# Substitutions in a minibinder against a blue copper domain protein

The target was a blue (type 1) copper domain-containing protein from a Gemmatimonadaceae bacterium.

Target sequence: MRDVRGAVFTVLLAMSAACNSRAAAPPEQRATRPRPSGPAAQPARGVIHTVFMLLDGEGFRFEPGYLTVNAGDGVRFQMVSGVPHNVAFDEHFIPAGAQPQLAANLAVLGARELAAPVVTTIDSAYVVSTTGLPRGDYLFYCAPHRSLNMHGVLTVR

Starting minibinder sequence: SERLERTIRKARRNLREIRGRVSTELDRRILRVFETYHERYSKEGSEEKVKKLLEALVRWTSEAGIPFDRKDLRRLARSL

Predicted structure:
Amino acid sequence: MRDVRGAVFTVLLAMSAACNSRAAAPPEQRATRPRPSGPAAQPARGVIHTVFMLLDGEGFRFEPGYLTVNAGDGVRFQMVSGVPHNVAFDEHFIPAGAQPQLAANLAVLGARELAAPVVTTIDSAYVVSTTGLPRGDYLFYCAPHRSLNMHGVLTVR
Amino acid sequence: SERLERTIRKARRNLREIRGRVSTELDRRILRVFETYHERYSKEGSEEKVKKLLEALVRWTSEAGIPFDRKDLRRLARSL
């Protein structure tokens, strides 16, 4: 009935210390981390720039449609109107060697390859990290609205 | 190969002509991206990458409604 009286705290502390002494990362954490086939994701460390994903009188578009950031900055893509939206990159229109790190930085958002997840909720957003990305121009687009001219350019310095 | 080099020179010429026609800063930046990667893949001598880039450019301009006229778009497509 009250067997949880602290009379066994000494045993619990000893077991906790032994568990802590044994507690290298649990096996399931190792099992859930597959063998590396690419670089680790690198979070944004610098300024976070905002790009809105919207529909207005100019059509489906990113606002701003182009921006320049320093490597290490993040770009927050925020759903405003005209659902659904995402941000995606084409491997043919990014700097040489950029794809592995860009894919890794996108994967933490739930991306497949170079396409971040589709968002449908007003004010939902995610941050694309430019940490570890080579300098140059990155063409991006909204996959649901690619045929409607929803694209932009990210320049990483 | 001589055929690849001729195709590359033709594509460069077409891209330069289209650059003179685009009017918005966004369109100029998009075209600069295509020019940059076309030049890189041409220097690598990769005919396959050059062809895929030009096919993507043709699809992009057709789908996106970029302000190239259809003669320019066809000219780019034929440079493959």

Every structure and outcome described here came from computational prediction, and none was measured in a laboratory.

## R29E

Arg29, on the binder's second helix, lay against the target's Tyr66 and Val153. The predicted consequence of R29E for complex formation was a loss relative to the starting design, which remained the incumbent. The mutant could not be placed on the target with confidence. Glutamate is shorter than arginine and opposite in charge, so it may have covered the tyrosine ring less well.

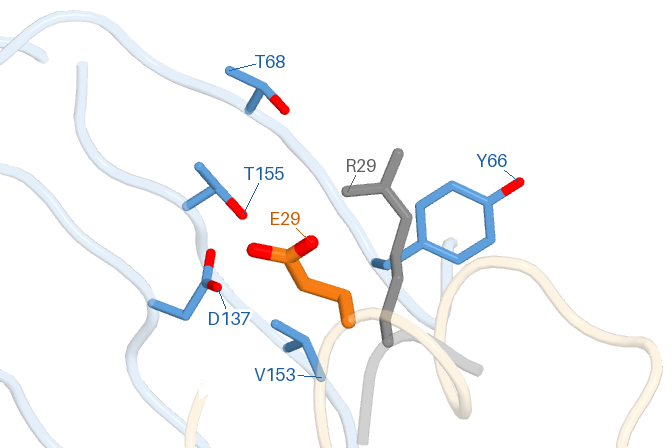
R29E overlaid on the incumbent's pose near the target's Tyr66 and Val153, with the old side chain in gray, the new one in orange and target residues in blue. These views use one predicted model apiece and draw its polar contacts as dashes; some don't hold up in repeat predictions, and the text doesn't count them.

## R29N/A56G

This mutant put asparagine in place of the binder's Arg29, beside the target's Tyr66 and Val153, and glycine in place of Ala56, a third-helix residue touching the target's Phe93. Swapping in R29N/A56G gave a weaker predicted binder, with no reliable binding geometry. Asparagine lacks arginine's reach, while glycine removes a methyl group and tends to loosen helices. Either could have been responsible.

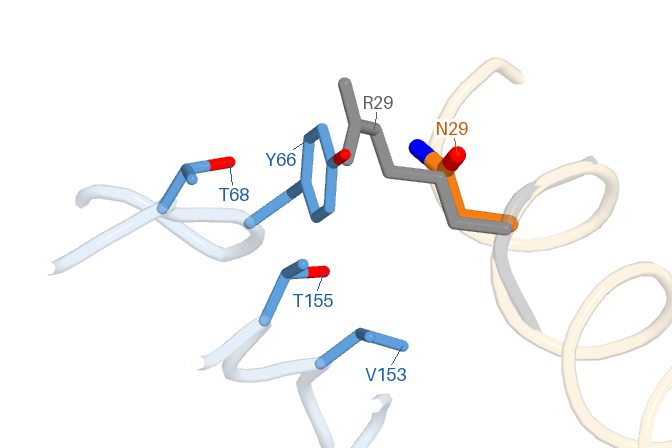
R29N with the target's Tyr66, Thr68, Val153 and Thr155.

## V33E/Y41D

On the binder's second helix, Val33 sat against the target's Phe93, Asp137 and Val153, while Tyr41 only grazed the target's Glu91 and His92. When V33E/Y41D was modeled, the complex was destabilized and its arrangement became uncertain. Both substitutions brought negative charge near acidic target residues, and Glu33 would also have faced nonpolar side chains. Repulsion was plausible, though neither substitution was isolated.

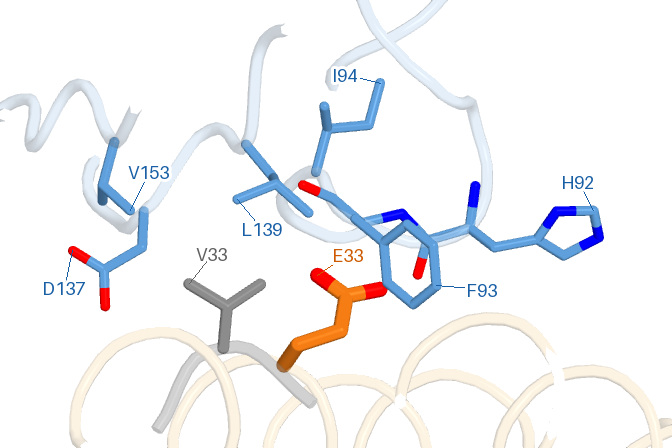
V33E overlaid on the incumbent's pose, with the target's Phe93, Asp137, Leu139 and Val153.

## R29K/R40N

Here lysine replaced the binder's Arg29 next to the target's Tyr66 and Val153, and asparagine replaced Arg40, which rested on the target's Ala96. For complex formation, R29K/R40N meant a predicted loss, and no dependable pose emerged. Lysine keeps the positive charge but lacks the flat guanidinium group that lets arginine lie against an aromatic ring. That may have mattered, as may the shorter side chain at position 40.

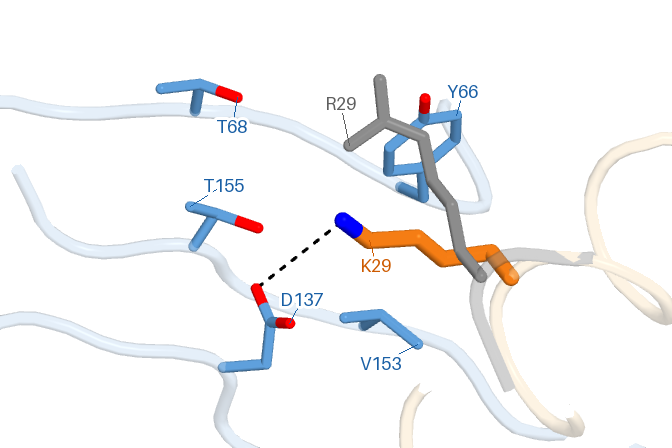
R29K with the target's Tyr66, Thr68, Asp137, Val153 and Thr155.

## E25F/V33R

The binder's Glu25, on the second helix, touched the target's Tyr66, and its Val33 contacted the target's Phe93, Asp137 and Val153. With E25F/V33R swapped in, the design was expected to bind more weakly. Its position on the target was unresolved. Phenylalanine might in principle stack on tyrosine, and arginine might pair with aspartate, but a long charged residue was probably awkward in valine's compact site. The two effects could not be separated.

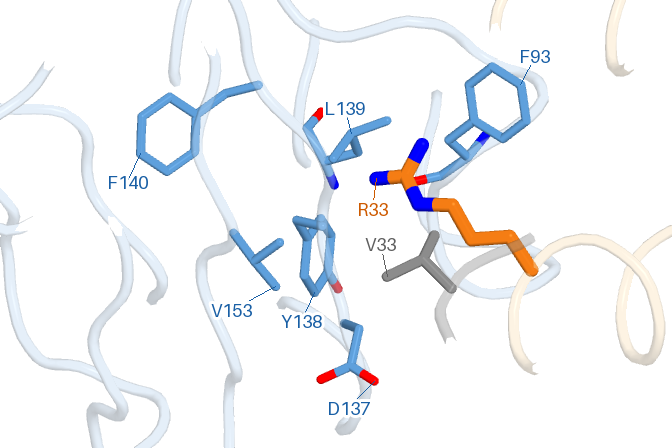
V33R overlaid on the incumbent's pose, with the target's Phe93, Asp137, Leu139 and Val153.

## V33W

Tryptophan alone replaced the binder's Val33 among the target's Phe93, Asp137 and Val153. Modeling V33W destabilized the complex and yielded no trustworthy placement. The side chain remained hydrophobic but became much larger, which suggested that the site had too little room for an indole ring.

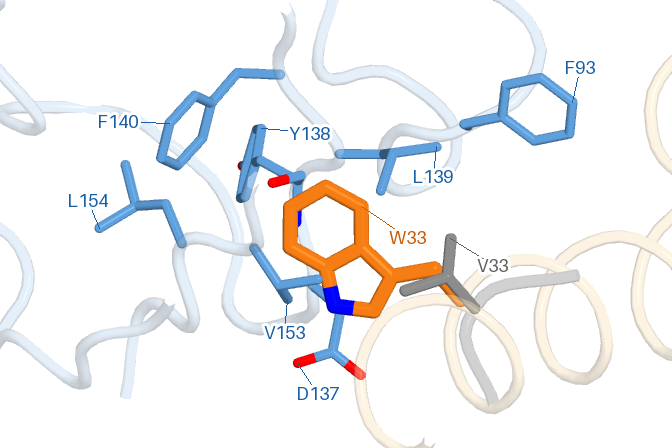
V33W overlaid on the incumbent's pose, with the target's Phe93, Asp137, Leu139, Phe140 and Val153.

## L26Y/R29I

The binder's Leu26 lay on the target's Gly65, Tyr66 and Gly152, and Arg29, a helical turn away, shared the contact with Tyr66 and reached the target's Val153. The computed effect of L26Y/R29I on complex formation was a loss, with the binding mode left in doubt. Tyrosine may have crowded the target's backbone, or the short, branched isoleucine may have failed to replace arginine's contacts.

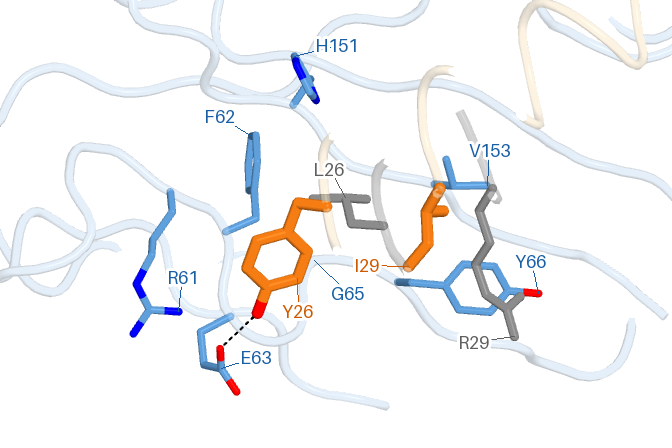
L26Y/R29I with the target's Gly65, Tyr66, His151 and Val153.

## R29M

Methionine took the place of the binder's Arg29 against the target's Tyr66 and Val153. Swapping in R29M left a weaker predicted binder that lacked a well-defined pose. Methionine resembles the flexible, nonpolar stem of arginine, so the result suggested that the stem was not enough and that the guanidinium group contributed.

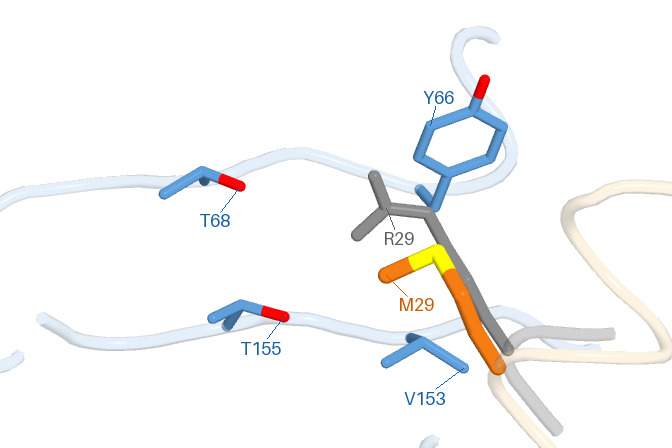
R29M with the target's Tyr66, Thr68, Val153 and Thr155.

## V33T

Threonine replaced the binder's Val33, the neighbor of the target's Phe93, Asp137 and Val153. When V33T was modeled, the complex was less stable and could not be assembled with confidence. Threonine has nearly the shape of valine, with a hydroxyl in place of a methyl. Taken with the tryptophan result, this implied that the position needed to be both compact and nonpolar.

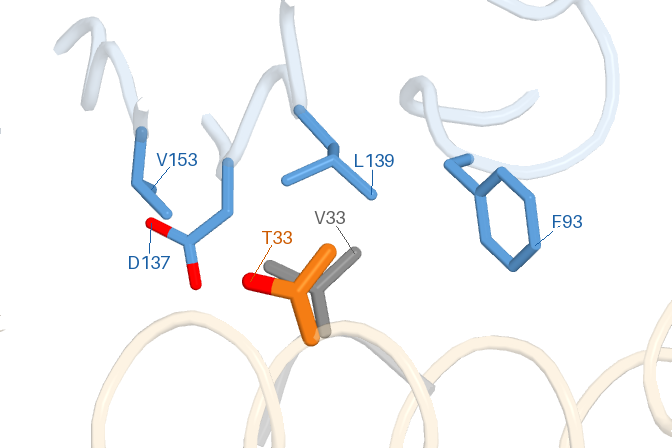
V33T with the target's Phe93, Asp137, Leu139 and Val153.

## T7V/R59E

Thr7, on the binder's first helix, made no persistent contact with the target. Arg59, on the third helix, sat close to the target's Arg146, which carried the same charge. The predicted consequence of T7V/R59E for complex formation was a large gain, and this mutant became the incumbent.

Neither Val7 nor Glu59 touched the target consistently, and the binder's Val33 lost its contact with the target's Phe93. The likeliest explanation was relief of the repulsion between the arginines, which would require no new salt bridge. Valine could also have helped the binder's own fold, however, and neither substitution was tested alone.

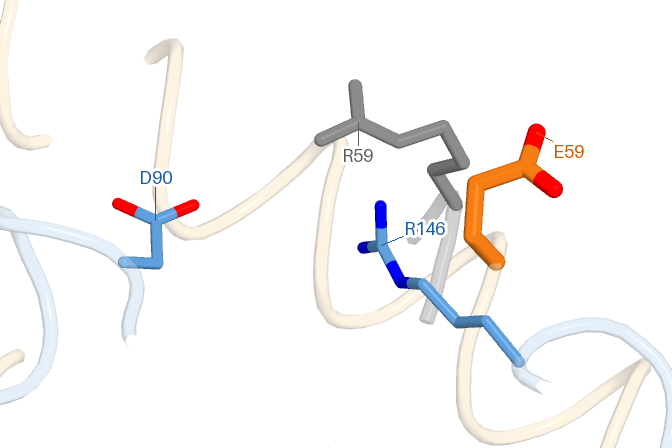
R59E with the target's Asp90 and Arg146.

## D27N/A64L

Asp27 on the binder's second helix and Ala64 on its third each brushed the target's Asn149. With D27N/A64L swapped in, predicted binding was weaker than the incumbent's. Asn27 no longer made steady contact, and Leu64 still only skimmed Asn149. Removing the carboxylate may have cost a polar interaction while the larger leucine added little packing, but such faint contacts did not settle the cause.

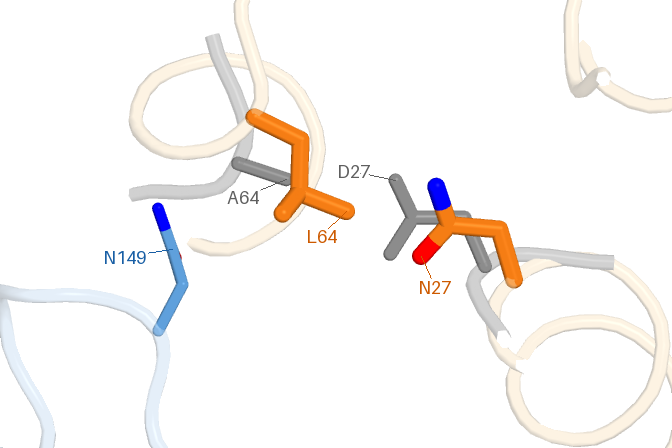
D27N/A64L with the target's Asn149.

## R29L

In the incumbent, the binder's Arg29 leaned on the target's Tyr66. When R29L was modeled, the complex was strongly destabilized, and no credible pose remained. Like methionine, leucine offered a nonpolar surface without a guanidinium group, again suggesting that hydrophobicity could not do arginine's job here.

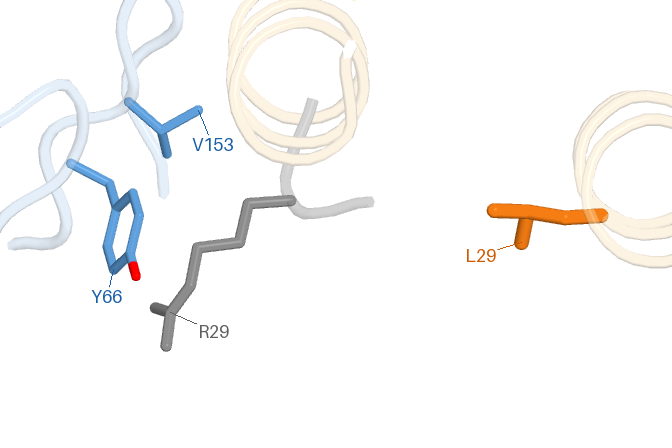
R29L overlaid on the incumbent's pose, with the target's Tyr66 and Val153.

## R40F

The binder's Arg40 rested against Ala96 in a target loop. For complex formation, R40F brought a large predicted loss, and the mutant's placement was unreliable. A rigid ring may have been unable to follow the loop as arginine did, or the charge may have mattered. The contact with alanine did not by itself explain so large an effect.

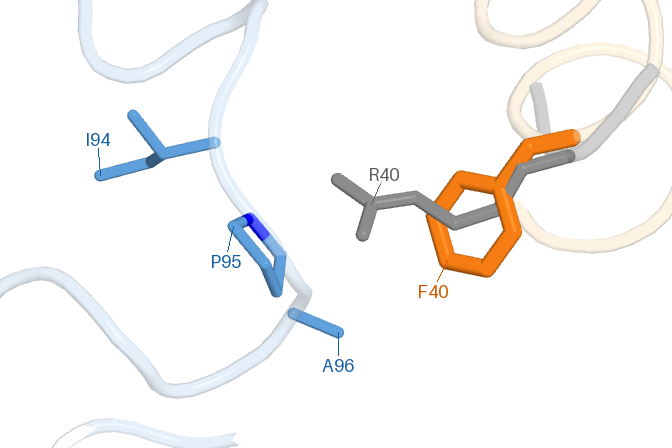
R40F overlaid on the incumbent's pose, with the target's Ile94, Pro95 and Ala96.

## E25K

The binder's Glu25 lay against the target's Tyr66. Swapping in E25K produced a much weaker predicted binder with no settled position on the target. The reversal put a positive charge one helical turn from the binder's own Arg29. It may therefore have disturbed that arginine, which glutamate could have helped to hold in place, although the target contacts alone gave no clear explanation.

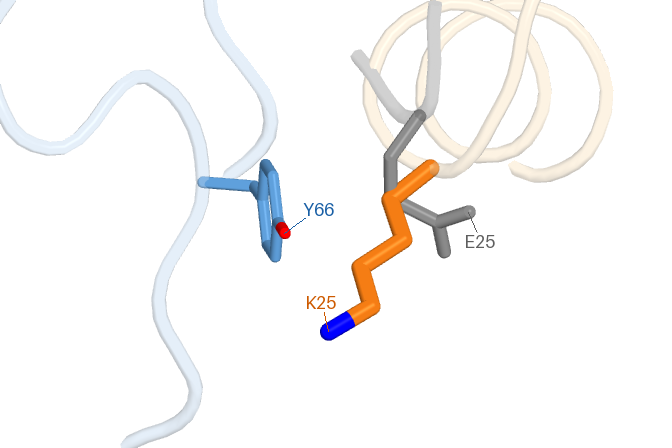
E25K overlaid on the incumbent's pose, with the target's Tyr66.

## I30L/Y41N

In the incumbent, the binder's Ile30 packed against the target's Leu139, and Tyr41 formed a hydrogen bond to the backbone of the target's His92. When I30L/Y41N was modeled, the complex was greatly destabilized.

Leu30 contacted the target's His151 and Val153 instead of Leu139, and Asn41 touched His92 without the hydrogen bond. The binder's Arg29 gained hydrogen bonds to the target's Thr68 and Thr155, and its Arg32 gained a salt bridge to the target's Asp137, while its Glu63 left the target's Ser147. The new polar contacts apparently did not make up for the original packing and backbone bond, though the cost could not be assigned to either substitution.

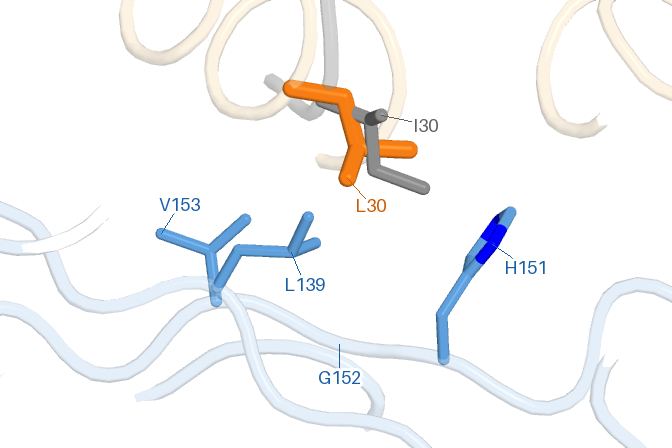
I30L with the target's Leu139, His151, Gly152 and Val153.

## E63A

Glu63, on the binder's third helix, lay against a target loop at Arg146, Ser147 and Asn149. The computed consequence of E63A for complex formation was a gain, and the mutant became the incumbent, retaining T7V/R59E. Ala63 kept the contacts with Ser147 and Asn149 and gave up the one with Arg146. A small, helix-favoring residue probably fitted the loop more comfortably and avoided partly burying a carboxylate. Glutamate had been near the arginine, but no salt bridge had been seen between them.

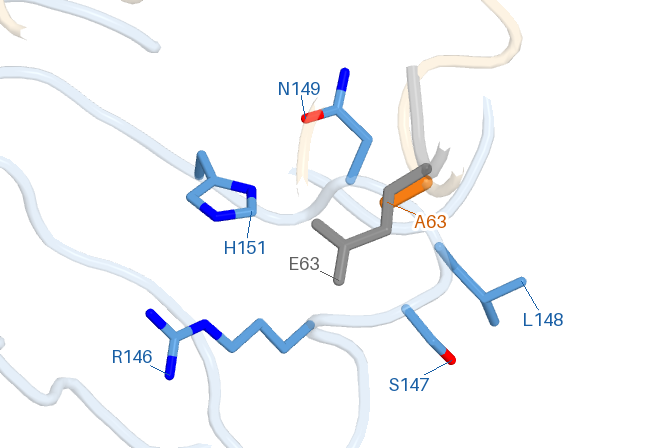
E63A with the target's Arg146, Ser147, Leu148, Asn149 and His151.

## R29W

The binder's Arg29 still rested on the target's Tyr66 in the new incumbent. With R29W swapped in, the design was predicted to bind far more weakly. Trp29 kept contact with Tyr66, but the binder shifted on the target. Its Leu26 left Tyr66, its Phe34 left the target's Leu139, and its Asp27 lost a hydrogen bond to the target's Asn149. The indole seemed to supply a flat surface without arginine's slender reach, preserving a local contact at the expense of others.

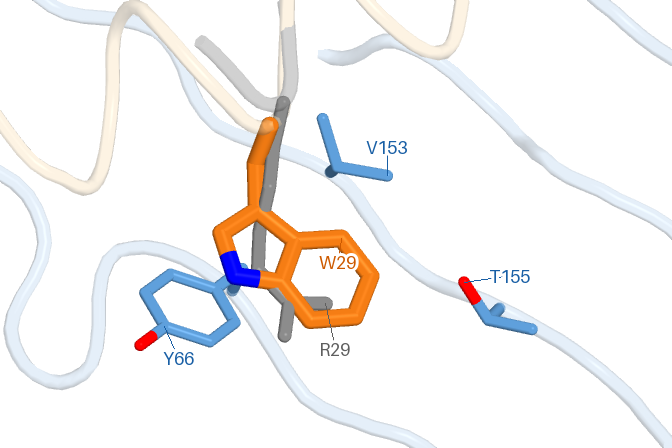
R29W with the target's Tyr66, Val153 and Thr155.

## L26H

The binder's Leu26 sat on the target's Gly65 and Tyr66. When L26H was modeled, the complex was essentially unaffected, and the incumbent was kept. His26 retained Gly65, lost Tyr66 and formed a hydrogen bond to the backbone of the target's His151, while the binder's Trp60 gained contact with that same histidine. The new interactions appeared roughly to balance the lost packing.

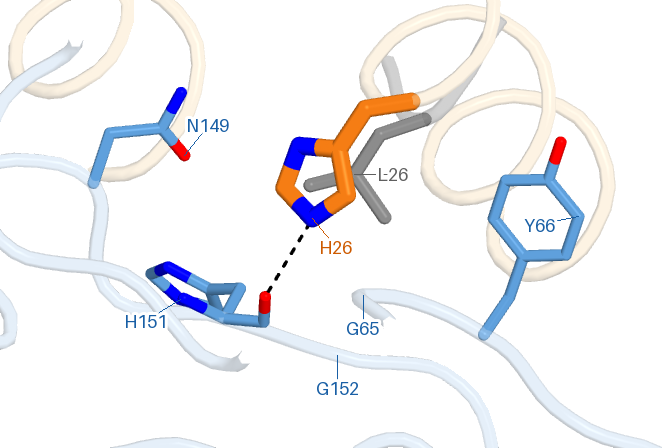
L26H with the target's Gly65, Tyr66, Asn149, His151 and Gly152.

## The resulting design

The best design carried T7V/R59E/E63A. It was predicted to bind far better than the starting minibinder, through a confidently modeled interface.

Final sequence: SERLERVIRKARRNLREIRGRVSTELDRRILRVFETYHERYSKEGSEEKVKKLLEALVEWTSAAGIPFDRKDLRRLARSL

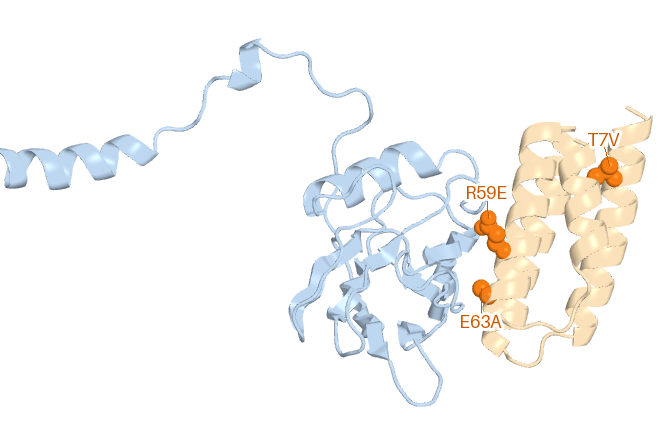
The whole final complex, with the target in pale blue, the binder in pale orange and the side chains that differ from the start as orange spheres.

## What the target wanted from a binder

The predictions favored keeping the binder's second helix largely intact. Its Glu25, Leu26 and Arg29 gathered around the target's Tyr66. Arginine outperformed every replacement tried at position 29, and position 25 fared much better with glutamate than with lysine. Position 26 accepted either leucine or histidine. Farther along, position 33 favored compact, nonpolar valine against the target's Asp137 and Val153, and position 40 favored arginine beside the target's Ala96.

The preferred model also held the binder's Ile30 and Phe34 against the target's Leu139, and its Phe34, Tyr37, Leu53 and Ala56 around the target's Phe93. The binder's Tyr37 hydrogen-bonded to the target backbone at Ile94 and Asp137, and its Tyr41 did so at His92. These residues were never varied alone, so the case for hydrophobic packing and backbone-bonding tyrosines rested mainly on the modeled structure.

The predicted gains came with changes facing the target loop from Arg146 to Asn149. Alanine was favored over glutamate at binder position 63, near where the binder's Asp27 and Trp60 hydrogen-bonded to Asn149. Glutamate was favored over arginine at position 59, with the caveat that it arrived together with Val7. Overall, the predictions argued against replacing the binder's Arg29, adding bulk or polarity at position 33, placing lysine at 25 or phenylalanine at 40, and, more tentatively, leaving a positive charge opposite the target's Arg146.